Side-chain recognition of a MoaD/ThiS family protein by a nanobody

The target was a MoaD/ThiS family protein from Micrococcales.

Target sequence: MDGTTTLTVRYFAAASASADCEQEVLTVPAAPTVGHVTAAVLAAHPGLEALLALCSVLADGRLLRDPDAPLDGATTVDVLPPFAGG

Starting nanobody, numbered sequentially along the chain: QVQLVESGGGLAKPGGSLRLSCVATGTLSNVHYRGWYRQAPGKDRELVAEIRSLGITNYADSVKGRFTISRDDAKNAVYLQMSDLKSEDTAVYYCNIGIIYFRDGTPLAEEYWGQGTRVTVSS

Structure prediction before any mutation:
Amino acid sequence: MDGTTTLTVRYFAAASASADCEQEVLTVPAAPTVGHVTAAVLAAHPGLEALLALCSVLADGRLLRDPDAPLDGATTVDVLPPFAGG
Amino acid sequence: QVQLVESGGGLAKPGGSLRLSCVATGTLSNVHYRGWYRQAPGKDRELVAEIRSLGITNYADSVKGRFTISRDDAKNAVYLQMSDLKSEDTAVYYCNIGIIYFRDGTPLAEEYWGQGTRVTVSS
């Protein structure tokens, strides 16, 4: 078994604008965590670092709650910038 | 319908402590944002502390080292431990919780605000 898999990553609003990309396929380690995905996103789009720290990450529509959270077989990841606070 | 119930405010002396609590009625999913804001008389509402979906916290400079935000995901609750209170901390404190939901495959956000709990710090 190879040690990698692919995910479709979708970027919304400011994240899409900063990445100059609405969606793409990224390669990550097999059985990936949120941390693996965010590292792959940052490698592909270094300019996203500051914004990505504020974003919510959803795997197949489920909000991931910490960097070690596994994607549990999800194939699509959504990157959503903050909607508002205050 | 979801409502936020705030508690823990009241009167404190300088140097004292208070713990604010904010608990949602019912069950919330995809909570991506938890924050505490405050508003002193004649001032704009300001961010005090926040915790994002992945656990990253942020604090206003004026409260760093004195206040700590925390959460309990099982209760959809957020807390603010306030220590070394100062007269400048006198304000009404508001809880803010944000969720993400999907409509026709599109992610949308909804925010909930508490009614506020008063904190008064005086000698």
């Amino acid at each position: 078994m190879d040690g990698t898999t692919t995910l479709t990553v979708r970027y919304f609003a400011a994240a899409s604008a900063s990445a100059d990309c609405e969606q793409e396929v990224l390669t990550v380690p097999a059985a990936p965590t949120v941390g693996h995905v965010t590292a792959a996103v940052l490698a592909a789009h270094p300019g996203l670092e500051a914004l990505l720290a504020l974003c919510s990450v959803l795997a197949d529509g489920r909000l991931l709650r910490d960097p070690d959270a596994p994607l549990d077989g999800a194939t699509t990841v959504d990157v959503l910038p903050p909607f508002a606070g205050g | 319908q979801v409502q936020l119930v705030e508690s823990g405010g009241g009167l404190a002396k300088p140097g004292g402590s208070l713990r604010l609590s904010c608990v949602a009625t019912g069950t919330l999913s995809n909570v991506h944002y938890r924050g505490w804001y405050r508003q002193a008389p004649g001032k704009d509402r300001e961010l005090v502390a926040e915790i994002r979906s992945l656990g990253i916290t942020n604090y206003a400079d004026s409260v760093k080292g004195r206040f700590t935000i925390s959460r309990d995901d099982a209760k959809n609750a957020v807390y603010l431990q306030m220590s070394d209170l100062k007269s400048e901390d006198t304000a009404v404190y508001y809880c803010n919780i944000g969720i993400i939901y999907f409509r026709d495959g599109t992610p949308l956000a909804e925010e909930y605000w508490g009614q506020g709990t008063r904190v008064t710090v005086s000698s």

Nothing was assayed, and every structure and effect on binding described here was predicted by a model.

(1) The starting design served as the first template, the best design so far. A109Y enlarged its CDR3 residue Ala109, which lay against target Phe83. The predicted effect on binding was unfavorable. No reliable pose emerged, so the contacts offered no explanation.

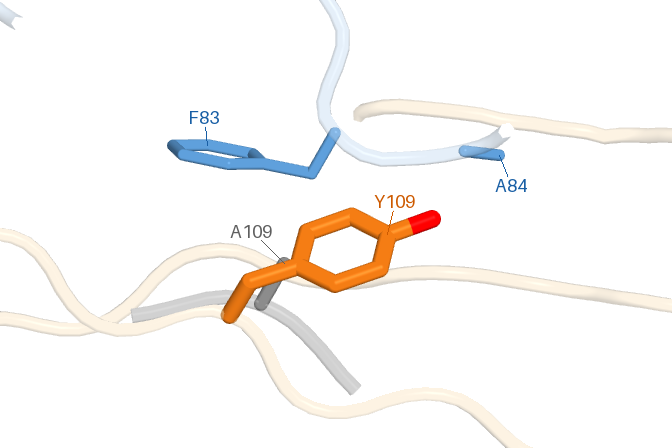
A109Y beside target Phe83 and Ala84, with the old side chain gray, the new one orange and target residues blue. Each close-up shows one of several predicted models, with close polar atoms joined by dashes; the discussion ignores those that don't recur across predictions.

(2) I100V shortened CDR3 Ile100, which packed against target Leu58, Leu80 and Phe83. On this prediction, the mutation would weaken binding. The complex could not be modelled with confidence, but valine may have filled this hydrophobic patch less completely.

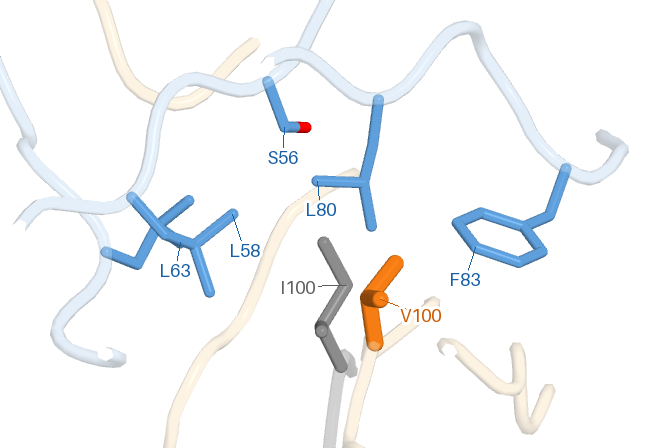
I100V overlaid on the template's pose, with target Leu58, Leu80 and Phe83.

(3) S53V replaced CDR2 Ser53, a neighbor of target Leu63. This variant was expected to bind more loosely. Its placement was uncertain, though a branched side chain may have been too bulky for the site.

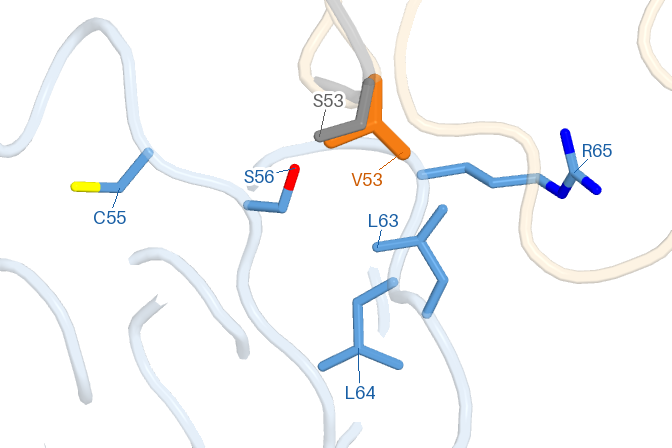
S53V near target Ser56 and Leu63.

(4) H32F and L54T came together. CDR1 His32 had touched target Leu63, while CDR2 Leu54 had rested on target Val34, Arg65 and Asp66. Weaker binding was computed for the pair, without a dependable pose. Losing either the polar imidazole or the leucine's nonpolar bulk could have been responsible.

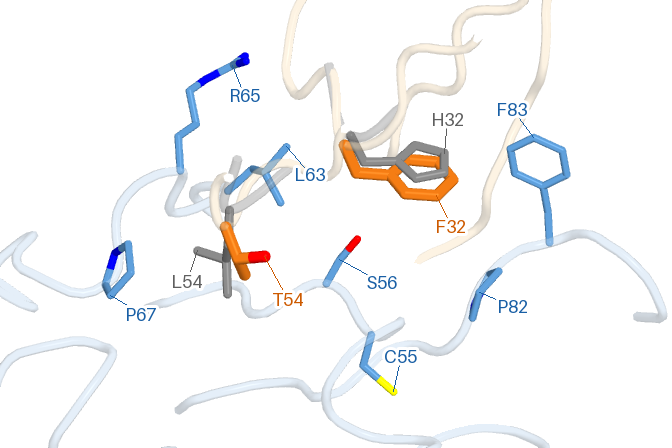
L54T and H32F among target Ser56, Leu63, Arg65 and Pro82.

(5) H32F was combined with F102R, altering the binder's His32, beside target Leu63, and its CDR3 Phe102, which covered target Leu58 and Gly61. In the model, the variant engaged the target less strongly than the template did. No clear pose was found. Arginine might be a poor substitute for a ring on that uncharged surface, but its effect was not isolated.

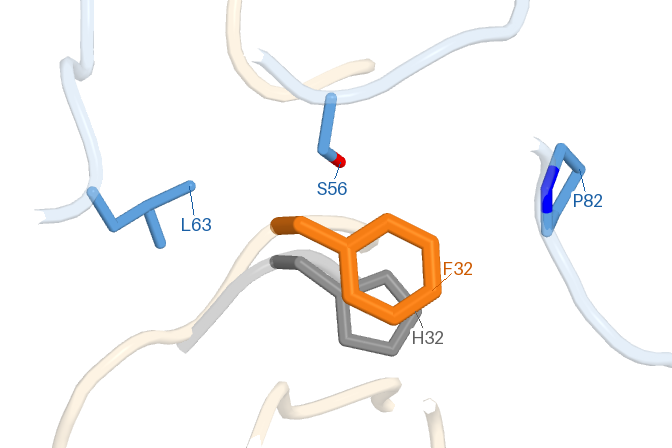
H32F near target Ser56, Leu63 and Pro82.

(6) N30Q and P107V changed CDR1 and CDR3, respectively. Asn30 had touched target Leu63 and hydrogen-bonded to the backbone of Gly61 and Leu63, and Pro107 had lain on target Phe12 and Leu80. The prediction for the pair was unfavorable, and the geometry remained unresolved. A longer amide could have missed its partners, or the loop could have suffered without proline's rigidity.

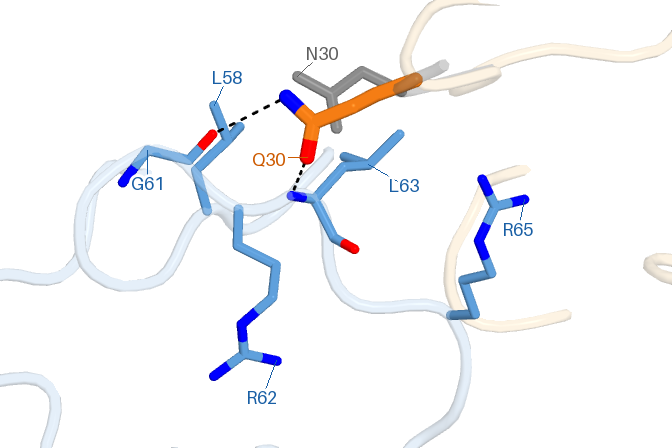
N30Q near target Gly61 and Leu63.

(7) S53I and F102L placed aliphatic side chains where the binder's Ser53 had met target Leu63 and its Phe102 had met target Leu58 and Gly61. Together they were predicted to weaken binding. No trustworthy pose resulted. Crowding at position 53 would agree with S53V, although removal of the ring may also have mattered.

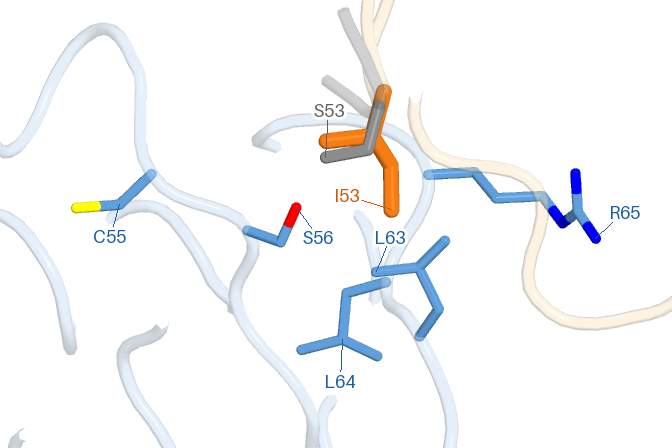
S53I overlaid on the template's pose, with target Ser56 and Leu63.

(8) F102R was paired with L108V in CDR3. Phe102 had contacted target Leu58 and Gly61, whereas Leu108 had only grazed target Phe83. Looser binding was expected, and the binder found no well-defined position. The arginine seemed the likelier cause because it replaced a fuller contact, but the pair could not establish this.

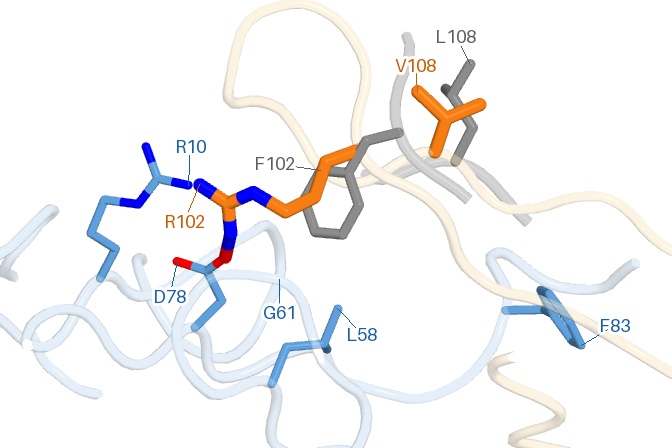
F102R and L108V with target Leu58, Gly61, Asp78 and Phe83.

(9) N30F substituted a ring for the binder's Asn30, which touched target Leu63 and bonded to the backbone of Gly61 and Leu63. The calculation gave weaker binding and no credible pose. A phenyl group cannot replace an amide's hydrogen bonds, which probably accounted for the loss.

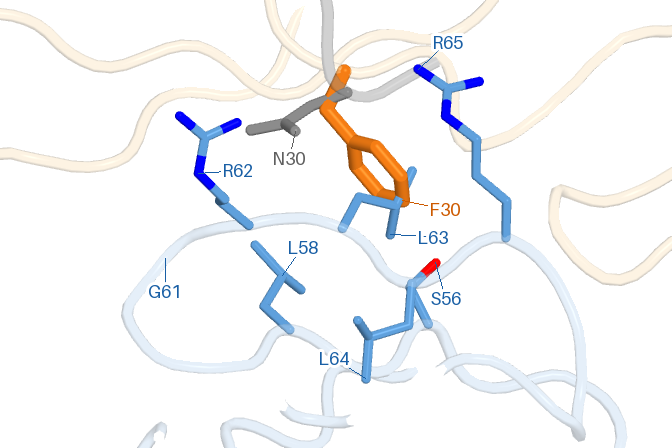
N30F overlaid on the template's pose, with target Gly61 and Leu63.

(10) F102Y and A109Y introduced tyrosines into CDR3, where Phe102 had lain on target Leu58 and Gly61 and Ala109 on target Phe83. The variant was predicted to engage the target more strongly and became the template. Tyr102 kept the old packing and added contact and a hydrogen bond with target Asp78. Tyr109 covered target Leu80 and Phe83 and bonded to the backbone of Pro81. The backbone of binder Gly105 gained a hydrogen bond to target Arg10, while binder Ile100 lost touch with Phe83. Since A109Y alone had fared worse, Tyr102 may have anchored the loop so that Tyr109 could be used.

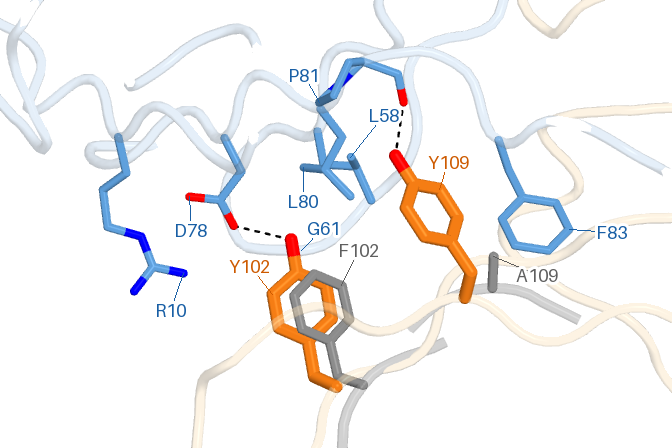
F102Y and A109Y with target Leu58, Asp78, Leu80, Pro81 and Phe83.

(11) G98I added a side chain at CDR3 Gly98, which had made no persistent contact with the target. Its predicted effect was favorable, and it was carried forward. Ile98 packed against target Phe83, and binder His32 gained hydrogen bonds to target Ser56 and the backbone of Pro81 and Phe83. Filling space beside the aromatic ring probably helped seat this polar network.

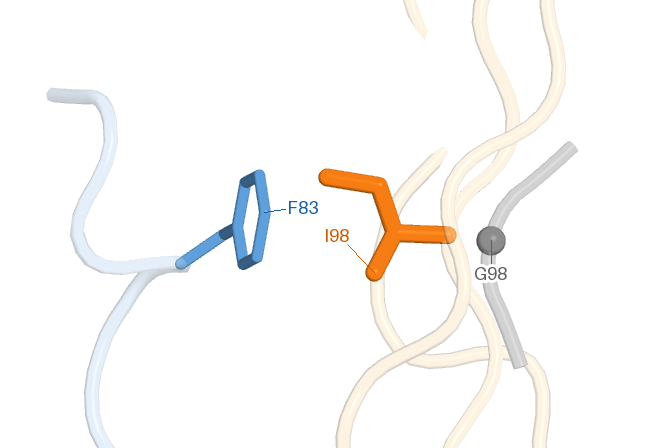
G98I beside target Phe83.

(12) H32I replaced the binder histidine now bonded to target Ser56 and the backbone of Pro81 and Phe83. On this prediction, binding would be much weaker. No firm pose remained. Isoleucine, like the phenylalanine tried earlier, has no polar side-chain atoms, so these target groups may have been left without partners.

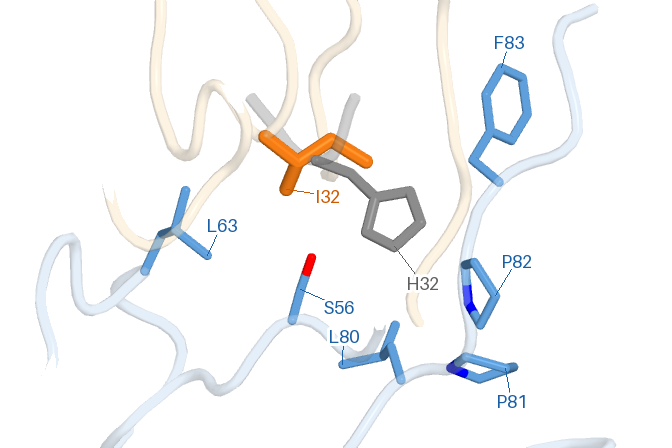
H32I among target Ser56, Pro81 and Phe83.

(13) Y109A restored alanine in place of binder Tyr109, which covered target Leu80 and Phe83 and bonded to the Pro81 backbone. The variant was expected to bind far more loosely. Ala109 reached only Phe83, and binder His32 lost its bonds to the target backbone. In this template, the tyrosine apparently both made its own contacts and supported those of the histidine.

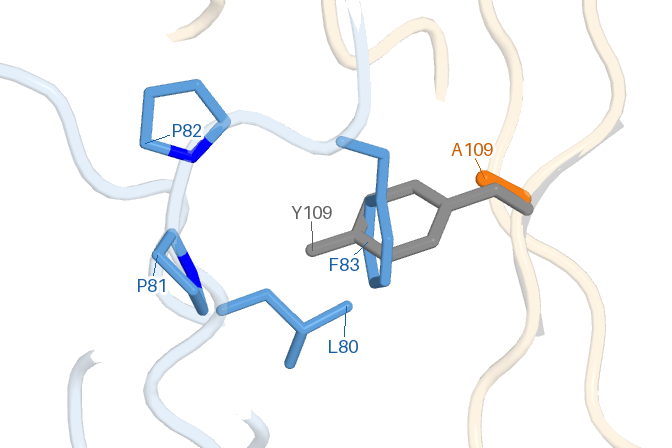
Y109A near target Leu80, Pro81 and Phe83.

(14) R52Y exchanged CDR2 Arg52, which lay against target Leu54 and Pro82. Tighter binding was computed, and the variant became the template. Tyr52 kept the same partners, and binder His32 gained packing on Pro82. An uncharged ring probably suited this nonpolar surface better than arginine did. The gain came even though binder Leu54 left target Asp66 and framework Arg71 approached the similarly charged target Arg65.

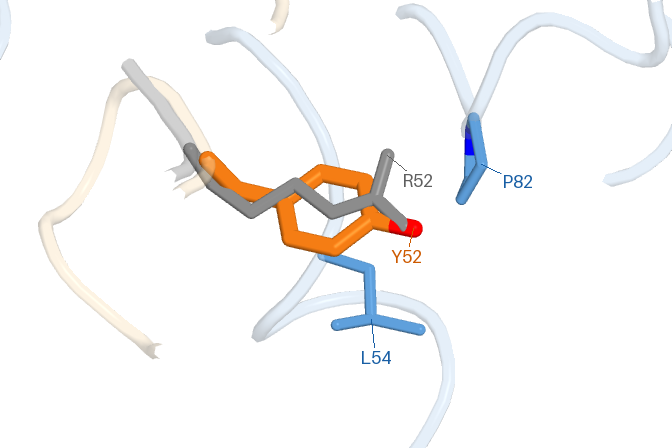
R52Y beside target Leu54 and Pro82.

(15) V31T and Y102R were introduced together. CDR1 Val31 had only brushed target Leu63, while binder Tyr102 had packed on target Leu58, Gly61 and Asp78 and hydrogen-bonded to the aspartate. Modelled binding was much weaker than the template's, with no settled pose. Arginine could in principle pair with Asp78, yet every variant carrying it here fared worse. This suggested a need for the ring, although arginine was never tested alone.

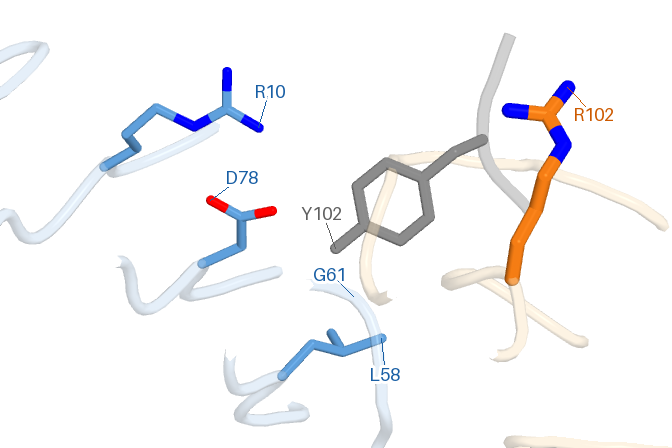
Y102R overlaid on the template's pose, with target Leu58, Gly61 and Asp78.

(16) L54S shrank the binder's Leu54, which rested against target Arg65. The predicted effect was strongly unfavorable, and the pose was indeterminate. Serine, like the earlier threonine, probably offered too little nonpolar surface to cover the arginine's hydrocarbon stem.

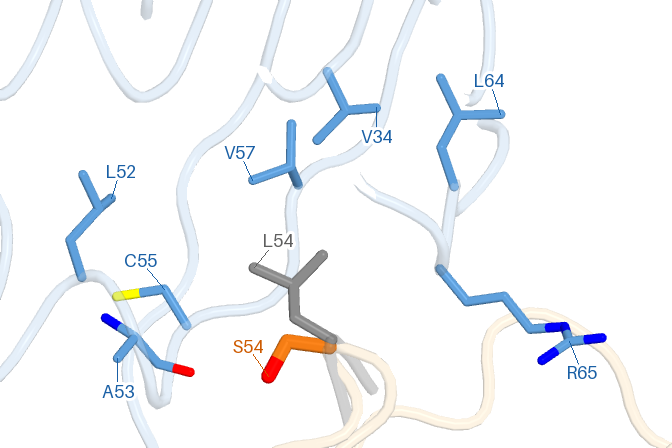
L54S overlaid on the template's pose, with target Val34 and Arg65.

(17) S53G and I98V each trimmed a binder side chain. Ser53 had touched target Leu63 and by now hydrogen-bonded to target Ser56, while Ile98 had packed on target Phe83. The pair was predicted to leave binding about the same, and the template was kept. Gly53 only skimmed target Ser56, Leu63, Leu64 and Arg65, Val98 still met Phe83, and binder His32 lost its packing on Pro82. Small size may therefore have mattered more than the hydroxyl at position 53, unless the mutations offset each other.

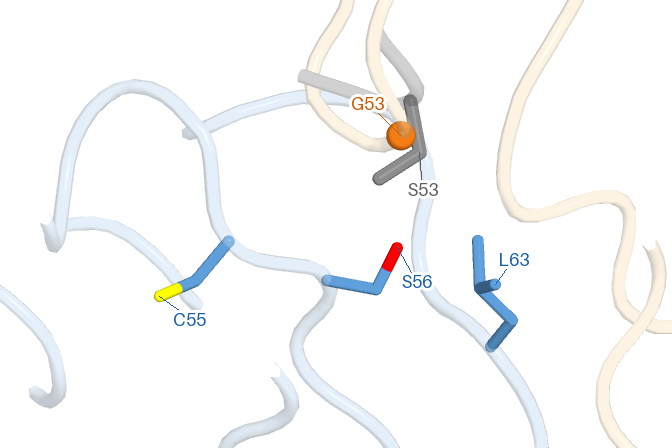
S53G near target Cys55, Ser56 and Leu63.

The best design was variant 14, carrying R52Y, G98I, F102Y and A109Y. It had a confidently modelled interface and was predicted to bind far better than the starting nanobody.

Final sequence: QVQLVESGGGLAKPGGSLRLSCVATGTLSNVHYRGWYRQAPGKDRELVAEIYSLGITNYADSVKGRFTISRDDAKNAVYLQMSDLKSEDTAVYYCNIIIIYYRDGTPLYEEYWGQGTRVTVSS

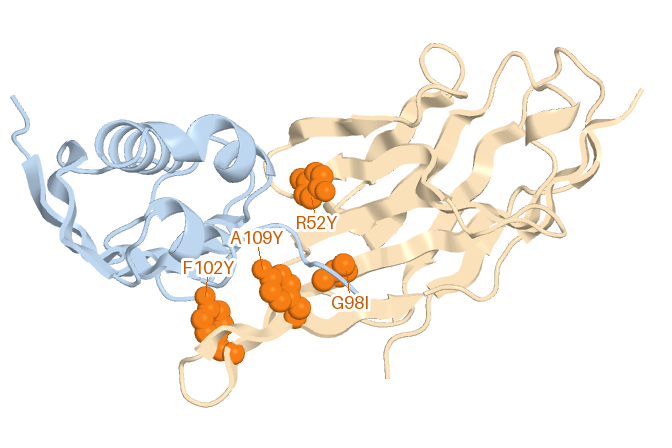
The final complex, with the target pale blue, the binder pale orange and side chains that differ from the start as orange spheres.

The predictions favored a binder that covered the target's nonpolar Leu58, Leu80, Pro82 and Phe83 while satisfying the polar groups around them. In CDR3, this meant isoleucine at 100, isoleucine or perhaps valine at 98, and tyrosines at 102 and 109 together, their hydroxyls suited to target Asp78 and the Pro81 backbone. In CDR1, Asn30 and His32 supplied hydrogen bonds to the target backbone. In CDR2, the preference was for tyrosine at 52, a small residue at 53 and leucine at 54 against target Arg65, which also formed a salt bridge with framework Asp73. The predictions argued against hydrophobic replacements at 30 or 32, branched side chains at 53, small polar residues at 54, shortening Ile100 and installing Tyr109 without Tyr102. Less certainly, because these mutations came only in pairs, they also discouraged losing the ring at 102 or the proline at 107.